# Mutating a minibinder against a uracil-DNA glycosylase family protein from Bacillales

Target sequence: MVHLEQQILQKKPHLILCLGNVAVQSFFQNSEVDVKTLRGAWHNVHGYQTAVAYHPLAVRRRPNLWSLFLSDWAFVAERYQNLNF

Starting binder: MSEEEKRKAVQSFREAAEEFLDALETIRKLLESVPPGSEAAKAIKREGAEIVEARLRRLAEAAAELPPSSPNMYFRLQ

Modelled complex:
């Protein structure tokens, strides 16, 4: 299966959002990072502005993450809404 | 891809993004309207997570259909 990274390079997105620790560790190419440590900020990963958030199903399993999840999506949405569509 | 096809793909993505953000806002307002830790709050969180996941999957599918030059956001789920 072709890796998602090749599709991202072909499409050249303005923003990337990684959802869940597996996607984060794979995209950042670093097994020592996670959503908890990287959330709340924009990161430059291989030239792409990248944010992270918990996977929605993880939030279902751990309801205490809901406030963090909503805050992080508000953070992402602010940047996304400032893109000129 | 024709210009009409490009326009429709961009519009579909914008609609999916608006629906996703609307779902998040609705869930936030519902959670604010009930006591924290209540059975109503637990139900909102459980059902809200399923709705959000479904809307996010639809958004990711719409993003995949965008022309390469479009402003977009790509999602990595896993």
């Amino acid at each position: 299966m072709v890796h998602l990274e090749q599709q991202i390079l072909q499409k050249k997105p303005h923003l990337i959002l990684c959802l869940g620790n597996v996607a984060v560790q794979s995209f950042f190419q670093n097994s020592e990072v996670d959503v908890k440590t990287l959330r709340g900020a924009w990161h430059n990963v291989h030239g792409y502005q990248t944010a992270v958030a918990y996977h929605p199903l993880a939030v279902r399993r751990r309801p205490n993450l809901w406030s963090l999840f909503l805050s992080d999506w508000a953070f992402v949405a602010e940047r996304y809404q400032n893109l000129n569509f | 891809m024709s210009e009409e096809e490009k326009r429709k793909a961009v519009q579909s993505f914008r609609e999916a993004a608006e629906e996703f953000l609307d779902a998040l806002e609705t869930i936030r307002k519902l959670l604010e309207s009930v006591p924290p830790g209540s059975e109503a709050a637990k139900a909102i969180k459980r059902e809200g997570a399923e709705i959000v996941e479904a809307r996010l999957r639809r958004l990711a599918e719409a993003a995949a259909e965008l022309p390469p030059s479009s402003p977009n956001m790509y999602f990595r789920l896993q």

All structures and changes in binding described here come from computation, and none has been measured.

## Step 1

Q: What happens when the binder receives F20L/K45V/M73A/Y74V, spread over both helices and its strand?

A: Predicted binding is reduced. Neither the starting design nor this variant settles reliably on the target, so contacts cannot explain the loss. The start remains the baseline.

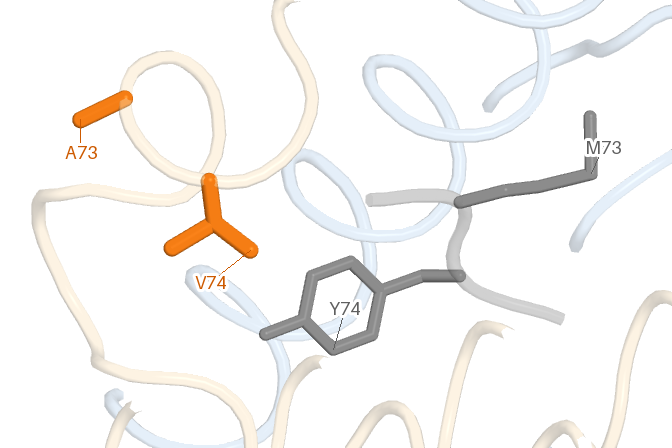
Y74V and M73A, with the old binder laid onto the new pose and no target residue near enough to draw; close-ups show old side chains in gray, new ones in orange and target residues in blue. These views use one predicted model apiece and draw its polar contacts as dashes; only those that persist from model to model count as bonds in the text.

## Step 2

Q: How does R14L, in the binder's first helix, fare?

A: The calculation disfavors it. A charged side chain becomes hydrophobic, but the binder's placement stays uncertain and offers no structural explanation.

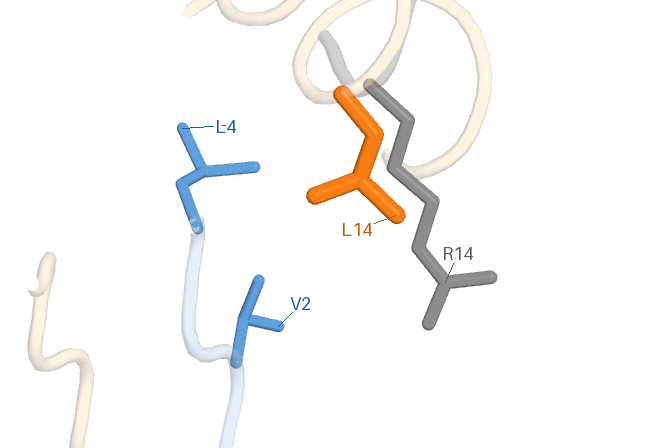
R14L near target V2 and L4, with the old binder laid onto the new pose.

## Step 3

Q: What does M73F do in the binder's strand?

A: Predicted binding is essentially unchanged. With a rigid ring replacing flexible methionine, there is still no dependable binding mode, and the baseline stands.

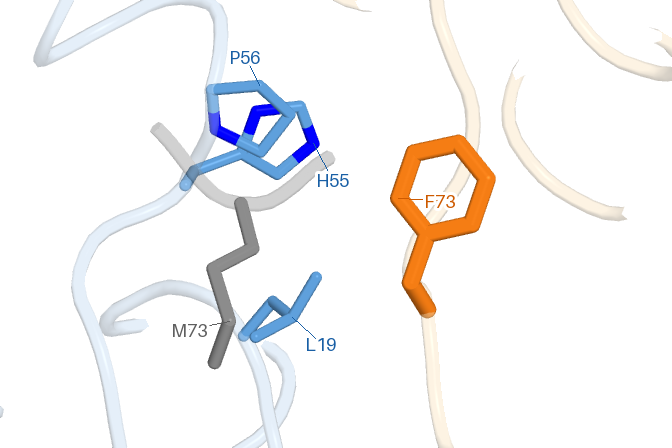
M73F near target L19, H55 and P56, with the old binder laid onto the new pose.

## Step 4

Q: What follows from A17L in the binder's first helix?

A: Predicted binding is greatly improved, and this becomes the baseline. The binder now has a defined position, with its new leucine against target Y80. Leucine reaches farther than alanine and suits an aromatic face, so it plausibly supplies a hydrophobic anchor that helps the rest of the interface settle.

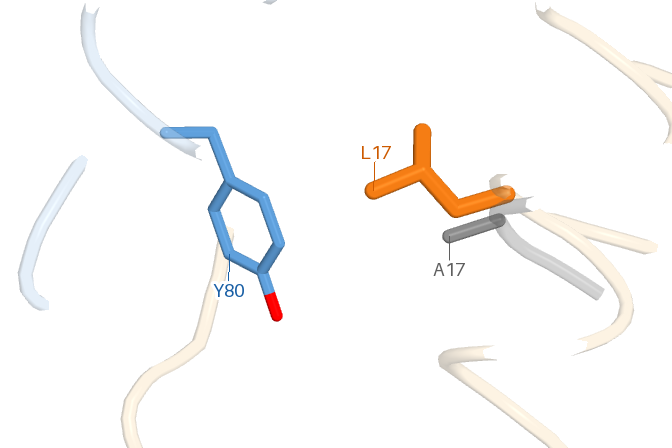
A17L beside target Y80.

## Step 5

Q: How does the binder's strand respond to F75L?

A: Predicted binding stays about level, and the mutation is not kept. Phenylalanine touches target L17 and W73, while leucine reaches only target L17. Binder R76 gains contacts with target E5 and A23, which may compensate, or the ring may simply be dispensable.

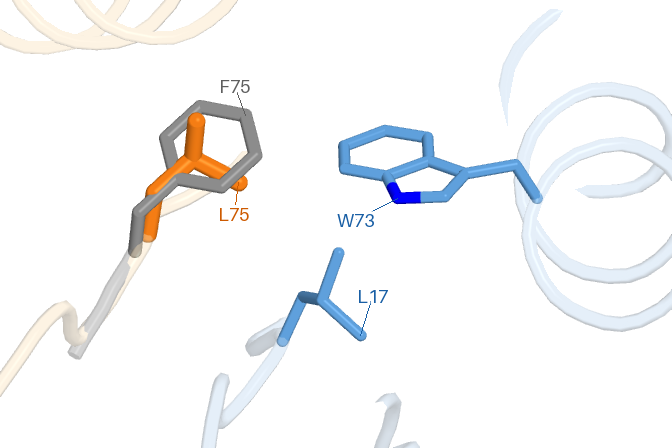
F75L with target L17 and W73.

## Step 6

Q: What is the effect of E53M in the binder's second helix?

A: It is strongly disfavored by the calculation. The glutamate forms a salt bridge with target R60, whereas neutral methionine rests against target L57. Binder N72 also loses a hydrogen bond to target H14, while binder R14 gains contact with target F85. The added packing seems a poor substitute for the charge pair.

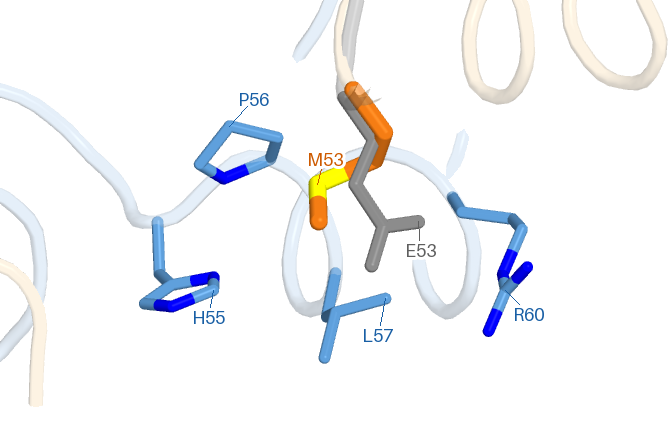
E53M with target H55, P56, L57 and R60.

## Step 7

Q: How does I27L, in the binder's first helix, compare with the baseline?

A: Predicted binding is sharply reduced. Both isomers lie against target W66, so the contacts do not explain the drop. Moving the side chain's branch point may spoil the fit against the tryptophan or within the binder.

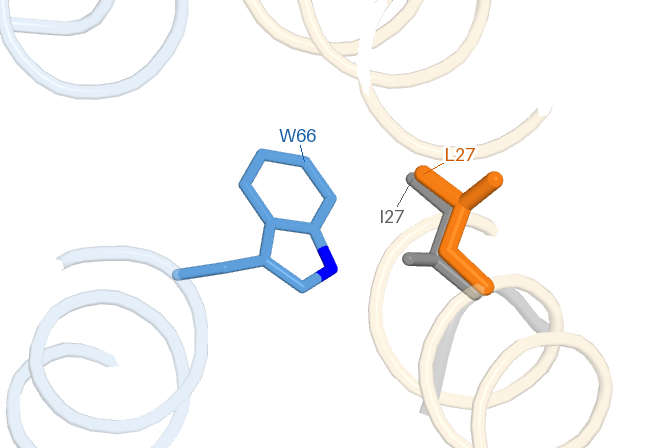
I27L beside target W66.

## Step 8

Q: What comes of N72I, at the start of the binder's strand?

A: The calculation strongly disfavors it. The asparagine touches target P13, pairs its backbone with target H14 and L15, and makes further hydrogen bonds to H14. Isoleucine gives all this up for contact with target Y80, and binder P71 loses its backbone bond to that tyrosine.

New contacts from binder S69 to target K11 and binder R76 to target A23 do not make up the difference. The polar side chain probably helps hold this end of the strand in place.

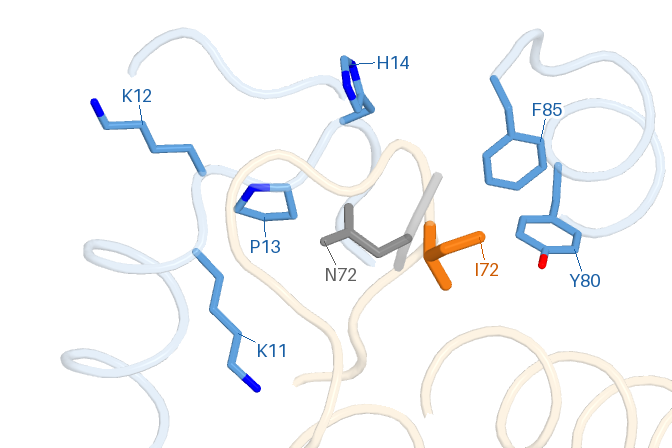
N72I among target K11, K12, P13, H14, Y80 and F85.

## Step 9

Q: What does L59Y do in the binder's second helix?

A: A large reduction in predicted binding follows. Leucine sits against target W73, but tyrosine finds no lasting partner on the target. The bond from binder P71 to target Y80 also goes, although binder S69 gains one to target K11. The larger, more polar ring may not fit where leucine does.

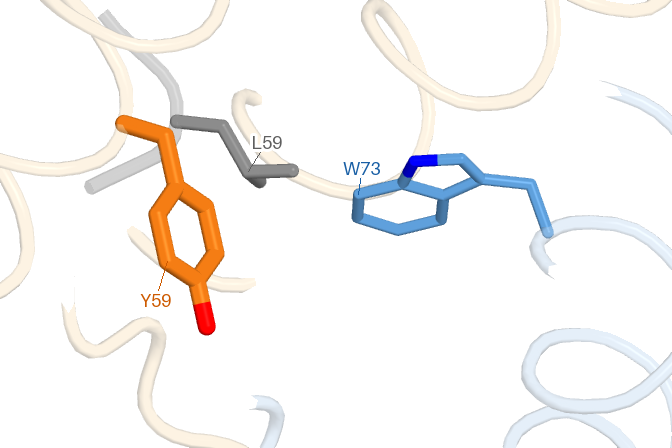
L59Y near target W73.

## Step 10

Q: How does A49V/V52A/S70P/M73L, spanning the binder's second helix, loop and strand, perform?

A: Predicted binding is greatly reduced. In the baseline, binder A49 touches target R60, binder V52 touches target W66 and F69, and binder M73 touches target L15, V76 and Y80. The backbone of binder S70 bonds to target H14.

The variant can no longer be placed with confidence. Alanine offers less packing surface and proline constrains the loop, but no single mutation can be blamed.

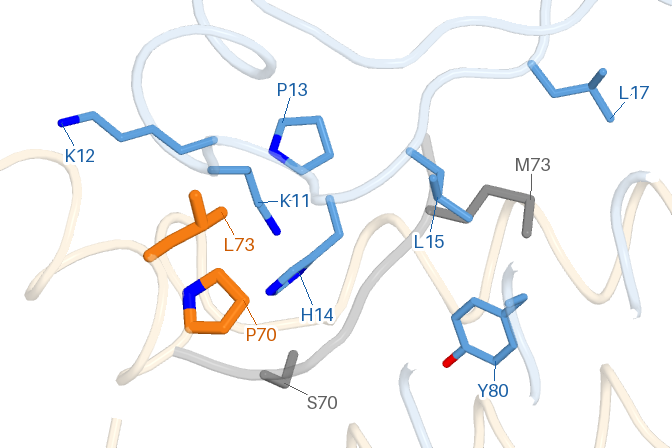
M73L and S70P near target K11 to L15, L17 and Y80, with the variant laid onto the earlier design's pose.

## Step 11

Q: What about A49V/S69G/R76I/L77I, across the same three parts of the binder?

A: Predicted binding is improved, and all four mutations enter the baseline. Binder V49 extends alanine's contact with target R60 to V59 and W66. Binder I76 gives up arginine's salt bridge to target E5 and hydrogen bond to target S26. It keeps the backbone pairing with target L17 and L19 and the contacts with C18 and F27, and adds target L4, I16 and A23.

Binder I77 retains target L19 but loses H55, and binder G69 only grazes target F85. Valine and isoleucine suit these largely hydrophobic surroundings, and isoleucine favors strands, though the credit cannot be divided among the four.

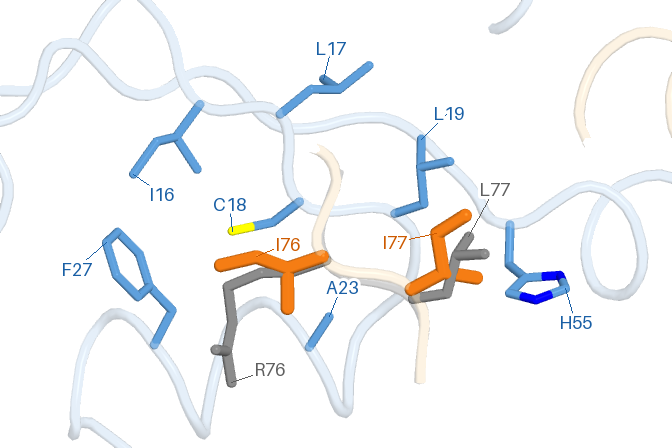
R76I and L77I with target I16 to L19, A23, F27 and H55.

## Step 12

Q: What is the result of I27T in the binder's first helix?

A: The calculation disfavors it. Threonine still touches target W66, and binder L31 joins it there, but binder K45 loses both its packing and its backbone bond to that tryptophan. Threonine branches like isoleucine yet is smaller and polar. Together with I27L, this suggests that both shape and hydrophobic bulk matter here.

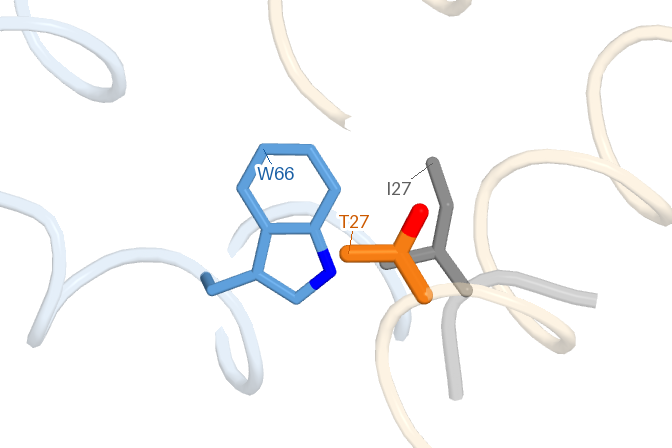
I27T beside target W66.

## Step 13

Q: How does S70V, in the loop before the binder's strand, fare?

A: It is favored by the calculation and joins the baseline. Serine and valine both make a backbone hydrogen bond to target H14, so the contacts leave the gain unexplained. Valine's preference for extended backbones might steady the entry into the strand.

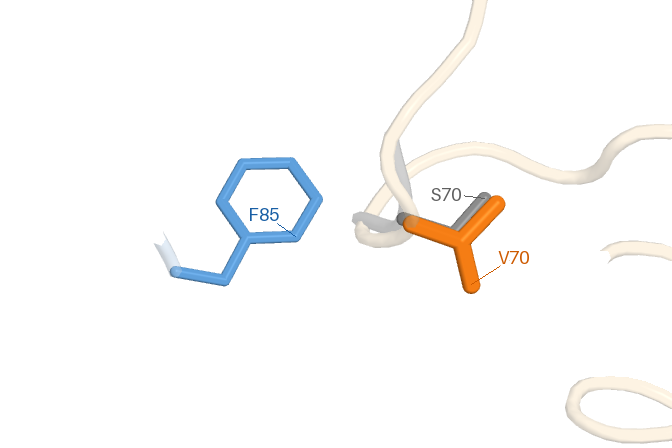
S70V near target F85.

## Step 14

Q: What does L66Y do in that same binder loop?

A: Predicted binding is much reduced. Leucine only brushes target K11, while the tyrosine's backbone forms a hydrogen bond to it. However, binder P68 leaves target K12, and binder V70 and P71 lose their backbone bonds to target H14 and Y80, respectively. The bulky ring probably shifts the loop, costing more than it gains.

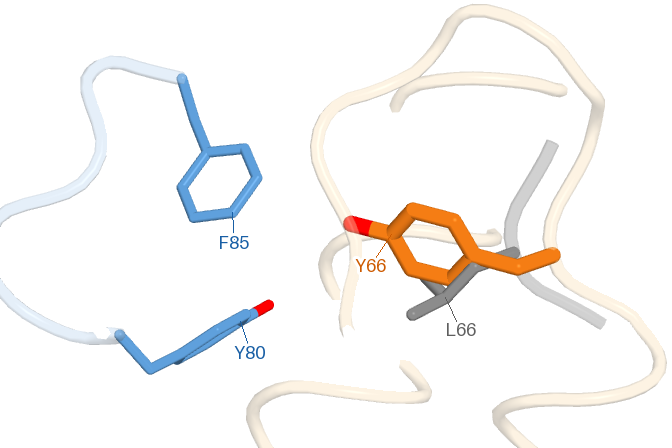
L66Y with target Y80 and F85.

## Step 15

Q: What happens with G69N, also in the binder's loop?

A: Predicted binding is about the same, so glycine stays. Its faint contact with target F85 disappears, and asparagine makes no persistent contact of its own. This side chain appears to contribute little.

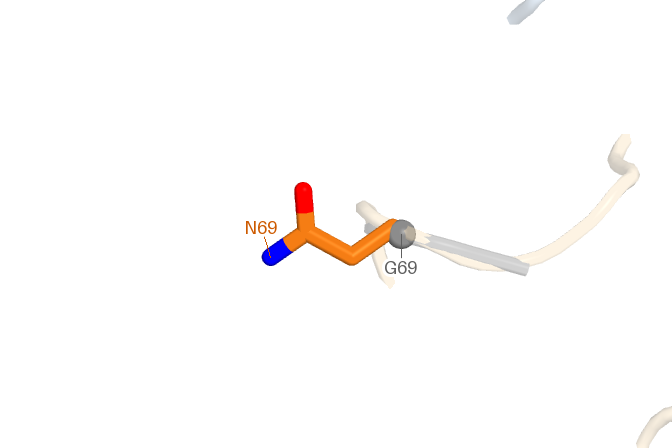
G69N, with no target residue close enough to draw.

## Step 16

Q: How does E53F, in the binder's second helix, compare with the baseline?

A: Predicted binding is reduced. Phenylalanine keeps glutamate's contact with target P56 and adds target H55 and L57, but the salt bridge to target R60 is gone. As with methionine, extra hydrophobic contact apparently fails to replace the negative charge.

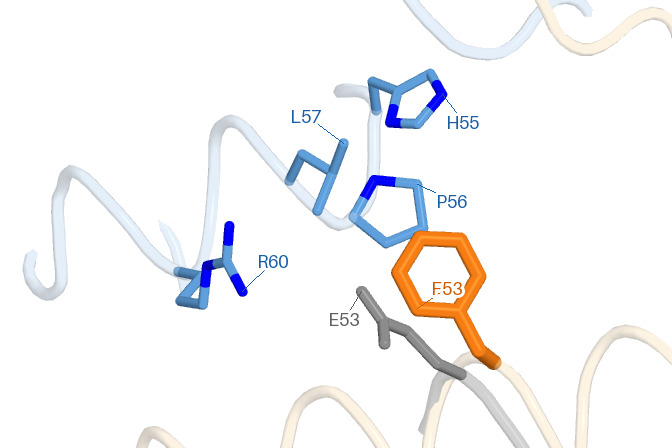
E53F with target H55, P56, L57 and R60.

## Step 17

Q: What is the effect of Y74F in the binder's strand?

A: It leaves predicted binding practically unchanged, and tyrosine is retained. Both rings lie against target L4, I8, K11 and P13, and both residues pair their backbone with target L15 and L17. Phenylalanine also touches target Q7. The hydroxyl therefore seems unnecessary.

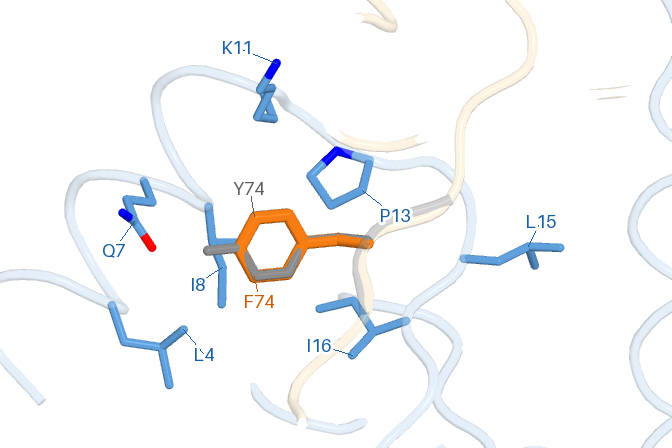
Y74F among target L4, Q7, I8, K11, P13, L15 and I16.

## Step 18

Q: What comes of R28Q/V52A/V70A/M73I, in the binder's two helices, loop and strand?

A: The calculation strongly disfavors the combination. Binder Q28 trades arginine's contact with target L70 for target W66 and S67, including a hydrogen bond to the S67 backbone. Binder A52 keeps target W66 but loses P56 and F69, and binder I73 keeps target L15 and Y80 but loses V76. Binder A70 preserves the backbone bond to target H14.

Thinner hydrophobic packing is a plausible cause. V52A also appears in step 10, but it is never tested alone.

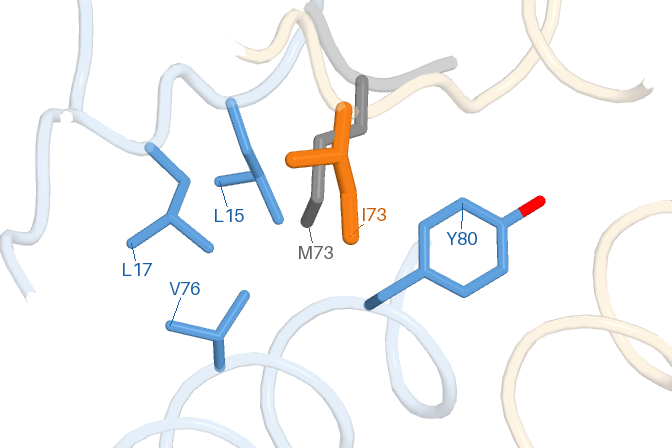
M73I with target L15, L17, V76 and Y80.

## What the target wants

The best design is the baseline from step 13, carrying A17L/A49V/S69G/S70V/R76I/L77I. Its modelled interface is confident, and its predicted binding is greatly improved over the start.

Final binder: MSEEEKRKAVQSFREALEEFLDALETIRKLLESVPPGSEAAKAIKREGVEIVEARLRRLAEAAAELPPGVPNMYFIIQ

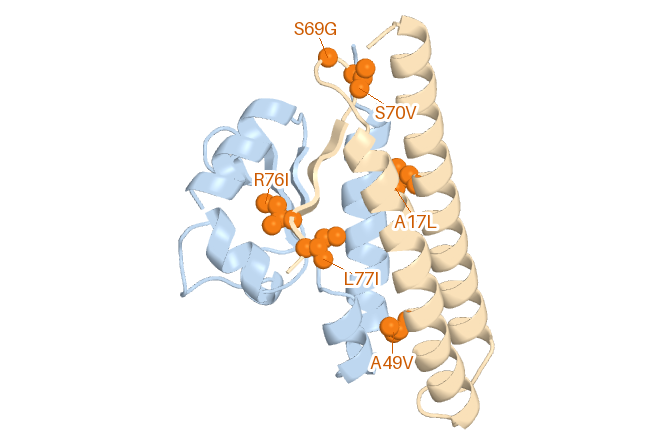
The whole final complex, with the target in pale blue, the binder in pale orange and side chains that differ from the start as orange spheres.

The predictions favor a binder strand that pairs with the target's backbone from H14 to L19. At its start, they prefer valine to serine at binder position 70, and asparagine to isoleucine at 72. Hydrophobic side chains follow: methionine at 73, either tyrosine or phenylalanine at 74, phenylalanine or leucine at 75, and isoleucines at 76 and 77, the last two supported only as part of a combination.

On the helices, the predictions favor closely fitting aliphatic residues against the target's aromatic rings: binder L17 on target Y80, binder I27 on target W66 and binder L59 on target W73. Binder V49 and V52 add to the packing around target W66, though neither is tested alone. Binder position 53 does best with glutamate, opposite target R60.

The predictions argue against hydrophobic replacements for binder E53 or N72, leucine or threonine at binder position 27, and tyrosine at binder positions 59 or 66. Added contacts tend not to pay when they cost the salt bridge or the hydrogen bonds to target H14 and Y80.